# Changing a helical minibinder against a cupin domain

The surface this binder covers is a patch of strands and loops on a bacterial cupin type-2 domain-containing protein. All structures and outcomes here are model predictions, untested by experiment.

Target sequence: MKKCVDYFKEAEFLEEALNKVTHIKTEELGSDVYYFKSGQVLDFHRHKSDQIFFVLKGEGTFYLEDQDGNTEQYDVRPGFSMLAPKTVWHKLVNTGSDELIAVQVTYLPTDLEQKK

Starting binder, 94 residues: RLNDAQITYALSYLMYSDDPIEQSPGADEVFEAAIRDPDERRRFKRAISSLERDVRRRLDDPDLDADEAAQYRQYLRNLDRAKRELDAVDRANR

This is the structural model for those sequences.
Amino acid sequence: MKKCVDYFKEAEFLEEALNKVTHIKTEELGSDVYYFKSGQVLDFHRHKSDQIFFVLKGEGTFYLEDQDGNTEQYDVRPGFSMLAPKTVWHKLVNTGSDELIAVQVTYLPTDLEQKK
Amino acid sequence: RLNDAQITYALSYLMYSDDPIEQSPGADEVFEAAIRDPDERRRFKRAISSLERDVRRRLDDPDLDADEAAQYRQYLRNLDRAKRELDAVDRANR
């Protein structure tokens, strides 16, 4: 695991799906960076831990959905930070025409769950 | 007919999820279509193979650290499993 990372220099994008990479992690803190080509999707999922996302490059749309089906939607760009509260479904889409880079930080364990 | 968004969703699910594909109705629908329809199966297998090539290219990077390499190898294992299932369908159908 790295103690310092240049997300722009390390950026790698995949043609058929978003790329998710863990560069920095400790026993208690997790961080994944997501590299999206235009139109790629980090689909609805949730964790038992809160997560904070930071947009580093590009434009996206961040979605939240709670257990009752209530939804929220935010158009996001560099300088935005987004909370995915524990147990709440969240989704991030590259809705721009260029590459989207977002990093998330969370406390471990996350107990990831994909939405059915 | 499956569209590109459906295929991309299913590929992401296959690559990053530890859950069985049938626990995602959207991804399961794509995989079942590939099982039943030889044209959709060829299309989906081509998409899987394309994604595998990109991930393998990443593994050839001499600057890639061991943790990143392990992540990409896990992604390949997930994709290879799905493709082997579809190859078995081709053999069963001749």
């Amino acid at each position: 695991m790295k103690k310092c990372v240049d997300y722009f220099k390390e950026a790698e994008f995949l043609e058929e799906a978003l790329n998710k990479v863990t560069h920095i992690k400790t026993e208690e803190l997790g961080s994944d960076v997501y590299y999206f080509k235009s139109g790629q999707v980090l689909d609805f999922h949730r964790h038992k831990s809160d997560q904070i996302f930071f947009v580093l490059k590009g434009e996206g749309t961040f979605y939240l959905e709670d257990q009752d089906g209530n939804t929220e939607q935010y158009d996001v760009r560099p300088g935005f930070s987004m909370l995915a509260p524990k147990t709440v479904w969240h989704k991030l889409v590259n809705t721009g025409s260029d590459e989207l880079i977002a990093v998330q930080v969370t406390y471990l364990p996350t107990d990831l769950e994909q939405k059915k | 007919r499956l569209n590109d968004a459906q295929i991309t969703y299913a590929l992401s699910y296959l690559m990053y999820s530890d859950d069985p594909i049938e626990q995602s109705p959207g991804a399961d629908e794509v995989f079942e279509a590939a099982i039943r329809d030889p044209d959709e199966r060829r299309r989906f297998k081509r998409a899987i193979s394309s994604l595998e090539r990109d991930v393998r290219r990443r593994l050839d990077d001499p600057d890639l650290d061991a943790d990143e390499a392990a992540q990409y190898r896990q992604y390949l294992r997930n994709l290879d499993r799905a493709k082997r299932e579809l190859d078995a369908v081709d053999r069963a159908n001749r």

Each trial changes the binder and is compared with the working design, the best one so far. The starting binder has no reliably modelled position on the target.

## Trial 1: D54T

Binder D54, in helix 3, has no contacts that can be assigned yet. Given D54T, the binder is predicted to bind about the same. Its placement stays uncertain, and the change is dropped.

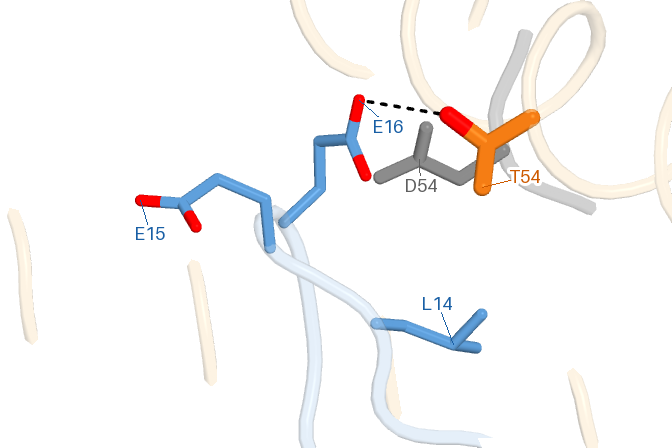
D54T near target L14, E15 and E16, with the old side chain gray, the new one orange and target residues blue. Dashes in these pictures mark polar contacts in a single prediction; the description keeps to bonds found in a majority of the models.

## Trial 2: Y9F

Binder Y9, in helix 1, likewise has no known partner. Y9F appears inconsequential for predicted binding. Phenylalanine rests against target D43 and Q114, but with no clear gain, tyrosine stays.

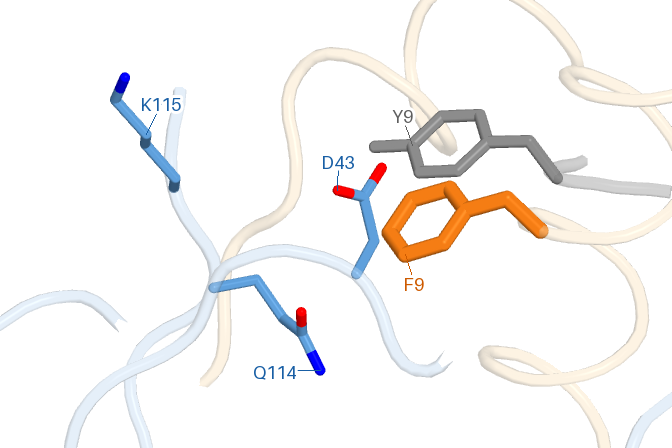
Y9F with target D43, Q114 and K115.

## Trial 3: S50R

Binder S50 lies in helix 3, its contacts also unresolved. Introducing S50R is predicted to raise binding. Arginine lies along target E16 and forms a salt bridge with it, which probably helps settle the binder in place. S50R enters the working design.

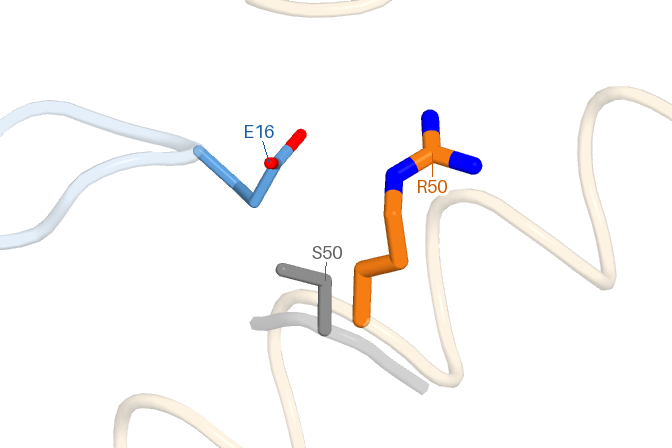
S50R beside target E16.

## Trial 4: L51F/Q71E

Binder L51, in helix 3, nestles against target L14, E16 and A17. Binder Q71, in helix 4, touches target T22 and hydrogen-bonds to its backbone. With L51F/Q71E, the binder is expected to bind far worse, and the model can no longer place it reliably. The ring may crowd a snug site, or glutamate may fail to replace the amide as a hydrogen-bond donor. The effects cannot be separated, and both changes are discarded.

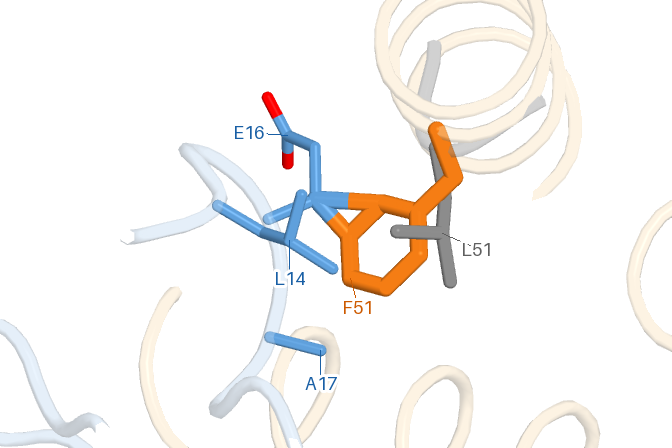
L51F with target L14, E16 and A17.

## Trial 5: P25A

Binder P25, in helix 2, only grazes target Q114 and K116. P25A appears to make little difference to predicted binding. Alanine sits against target K116, a contact that seems to add little, so proline remains.

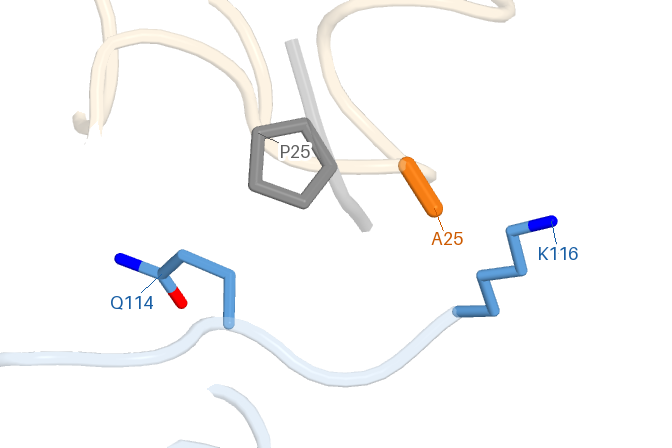
P25A near target Q114 and K116.

## Trial 6: Y75D

Binder Y75, in helix 4, hydrogen-bonds to the backbone of target K20. Introducing Y75D is expected to lower binding sharply. No dependable placement survives, perhaps because aspartate lacks the reach and aromatic surface of tyrosine. Y75 stays.

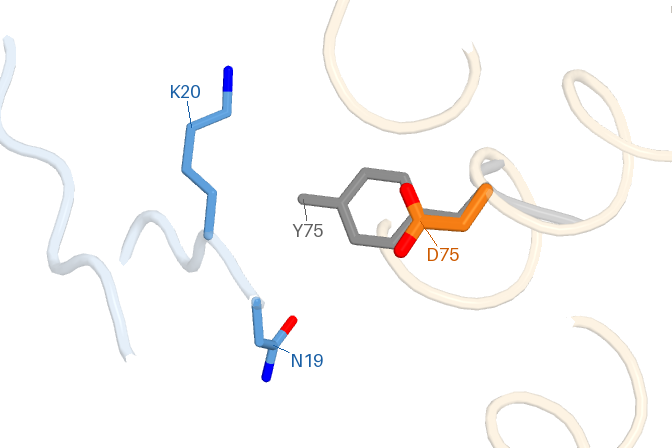
Y75D, overlaid on the earlier design's pose, with target N19 and K20.

## Trial 7: E68Y

Binder E68, in helix 4, forms a salt bridge with target K2 and touches H23, but lies close to the like charge of target E10. Given E68Y, the binder is predicted to bind better. Tyrosine fits against target E10, V21 and Y35 and hydrogen-bonds to Y35. Relieving repulsion while covering nonpolar surface plausibly outweighs the lost salt bridge. Binder S12 also gains a hydrogen bond to the backbone of target L18, and the backbone of binder D65 gains one to target E10. E68Y is carried forward.

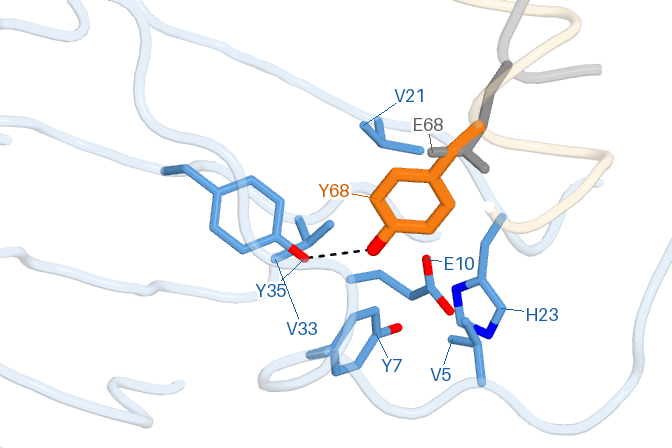
E68Y among target E10, V21, H23, Y35 and their neighbors.

## Trial 8: D18G/V55F

Binder D18 is in a loop with no lasting target contact, while V55, in helix 3, just brushes target L14. D18G/V55F appears beneficial to predicted binding. Glycine makes no steady contact either, but phenylalanine settles against target L14. Fuller hydrophobic contact is a plausible cause, though an indirect effect of the loop change cannot be excluded. Both are kept.

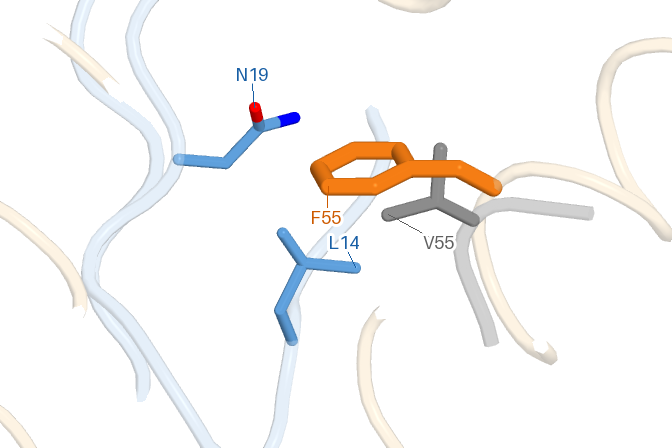
V55F with target L14 and N19.

## Trial 9: T8L

Binder T8, in helix 1, rests on target E16 and A17. Introducing T8L is predicted to weaken binding greatly. Leucine keeps those partners and reaches target L18 and Q40, but binder D65 loses contacts with target K2 and E10. The extra bulk may tilt the binder at the expense of distant interactions. T8 is retained.

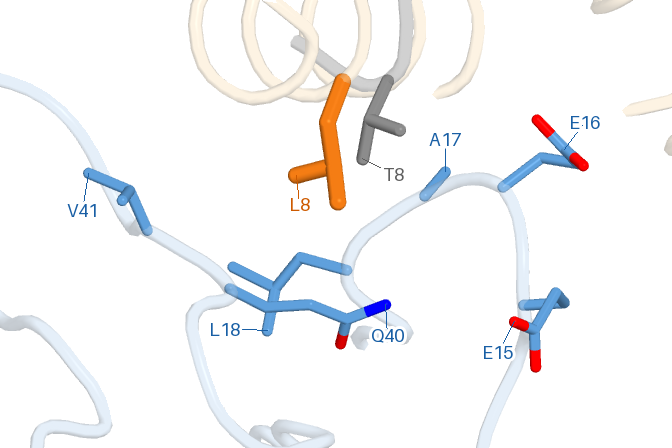
T8L with target E16, A17, L18 and Q40.

## Trial 10: S12K

Binder S12, in helix 1, hydrogen-bonds to the backbone of target L18. With S12K, the binder is predicted to bind much worse. Lysine touches target A17, hydrogen-bonds to the V41 backbone and forms a salt bridge with D43, but the L18 bond disappears and the binder shifts. A long side chain probably cannot fit where serine does, so the change is dropped.

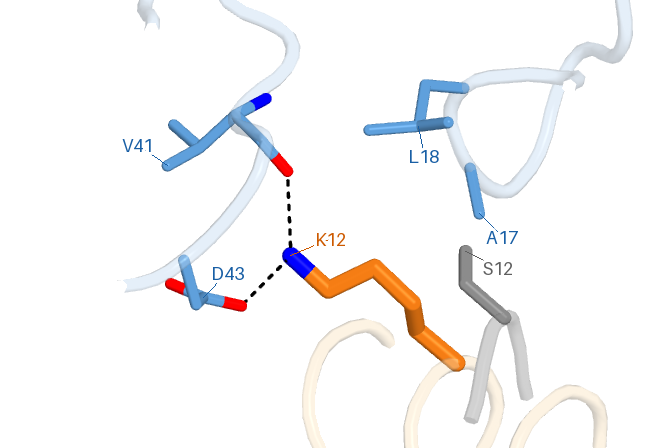
S12K with target A17, L18, V41 and D43.

## Trial 11: D65Y

Binder D65, in the loop before helix 4, forms a salt bridge with target K2. It also touches target E10, hydrogen-bonding through its own backbone despite their like charges. D65Y appears strongly detrimental to predicted binding. Tyrosine keeps only a contact with target K2, and binder Y68 loses its packing against target Y35. Aspartate seems to secure this end of the interface, and it stays.

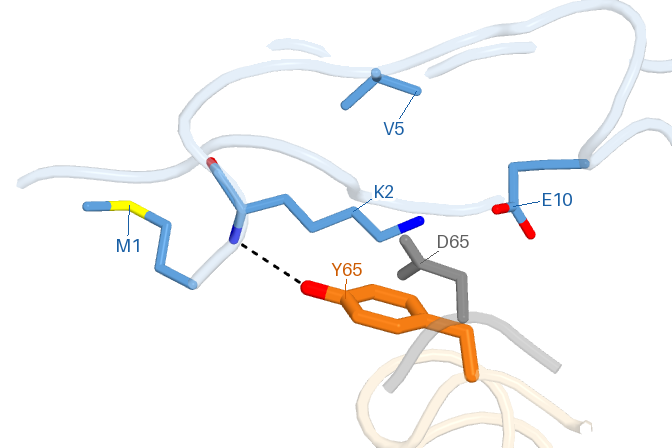
D65Y with target M1, K2, V5 and E10.

## Trial 12: F55D/D67Y

Binder F55 covers target L14, and binder D67, in helix 4, lies against target H23. Introducing F55D/D67Y is expected to reduce binding greatly, and the binder's position becomes uncertain. A charge against leucine is a poor match, but the bulky tyrosine could also be responsible. Neither change is kept.

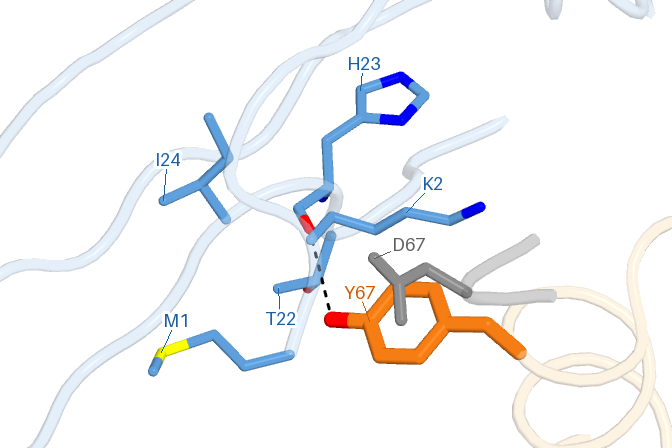
D67Y with target K2, T22 and H23.

## Trial 13: D54T

In the current working design, binder D54 touches target L14. Given D54T, the binder is expected to bind better. Threonine only skims target E12 and L14, while binder D67 gains a salt bridge with target K2 and a hydrogen bond to H23. Removing a negative charge beside a leucine and an acidic loop may explain the gain. The same change was neutral in trial 1, perhaps because the binder had no settled position then. D54T joins the working design.

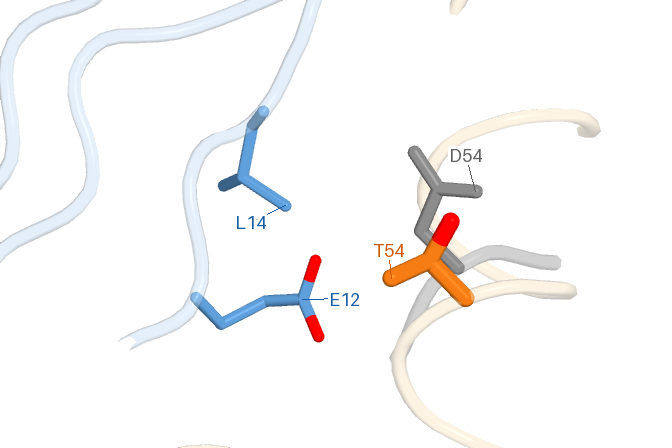
D54T near target E12 and L14.

## Trial 14: L11R

Binder L11, in helix 1, leans on target E16. L11R appears highly detrimental to predicted binding. Arginine forms a salt bridge with target E16 and hydrogen-bonds to its backbone, yet binder T8 loses target E16 and A17, and binder S12 loses its bond to target L18. The new pairing probably disturbs the seating of helix 1, so leucine remains.

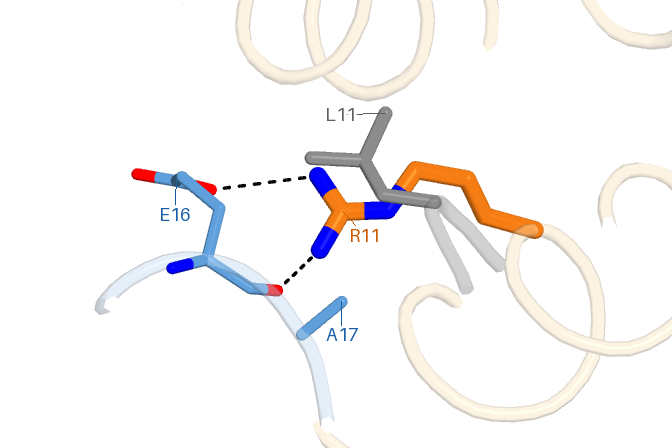
L11R with target E16 and A17.

## Trial 15: Y75R

Binder Y75 still hydrogen-bonds to the backbone of target K20. Introducing Y75R is predicted to lower binding substantially. Arginine preserves that bond and adds one to target N19, but salt bridges from binder D28 to target K116 and binder R58 to target E10 vanish. Together with Y75D, this suggests that the neutral ring matters beyond its hydrogen bond. The change is discarded.

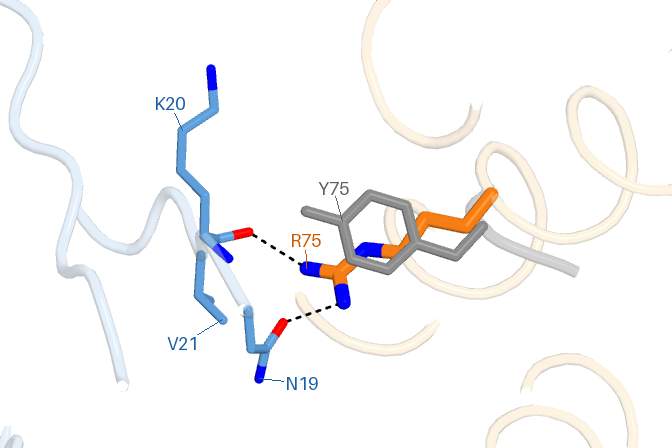
Y75R with target N19, K20 and V21.

## Trial 16: Y72W

Binder Y72, in helix 4, hydrogen-bonds to target N19. With Y72W, the binder is predicted to bind far worse. Tryptophan lies against target E12 instead, and binder D67 loses its hold on target H23. The missing hydroxyl and larger ring may unsettle helix 4. Y72 is retained.

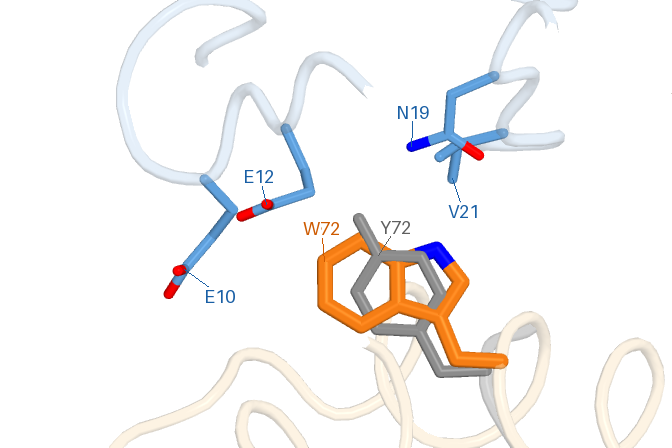
Y72W with target E10, E12, N19 and V21.

## The final design

The best design comes from trial 13 and carries D18G/S50R/D54T/V55F/E68Y. It is predicted to bind far better than the start, with a confidently modelled interface.

Final binder: RLNDAQITYALSYLMYSGDPIEQSPGADEVFEAAIRDPDERRRFKRAISRLERTFRRRLDDPDLDADYAAQYRQYLRNLDRAKRELDAVDRANR

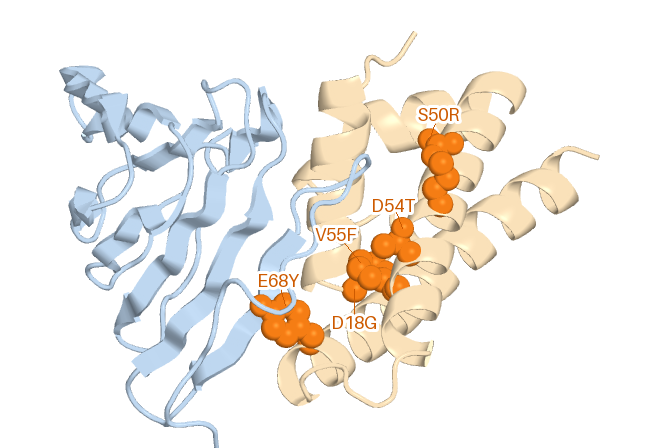
The final complex, with the target pale blue, the binder pale orange and side chains that differ from the start as orange spheres.

## What this target wants

The predictions favor binder helices 1, 3 and 4 gathered around the target's stretch from E10 to H23. In helix 1, they favor compact T8 against target E16 and A17, nonpolar L11 against target E16, and small S12 bonding to the target L18 backbone. In helix 3, they favor positive R50 at target E16 and uncharged T54 nearby. Hydrophobic L51 and F55 cover target L14, though neither was changed alone, and binder R58 pairs with target E10 and E12.

At the other end, the favored design has acidic D65 and D67 facing target K2, and Q71 bonding to the target T22 backbone. Tyrosine is preferred at binder positions 68, 72 and 75, where it hydrogen-bonds to target Y35, N19 and the K20 backbone, respectively.

The predictions argue against longer side chains at binder positions 8, 11 and 12, acids at 54 and 68, tyrosine at 65, tryptophan at 72, and either charge at 75. A new salt bridge or extra contact is a poor trade when it disturbs the rest of the modelled interface.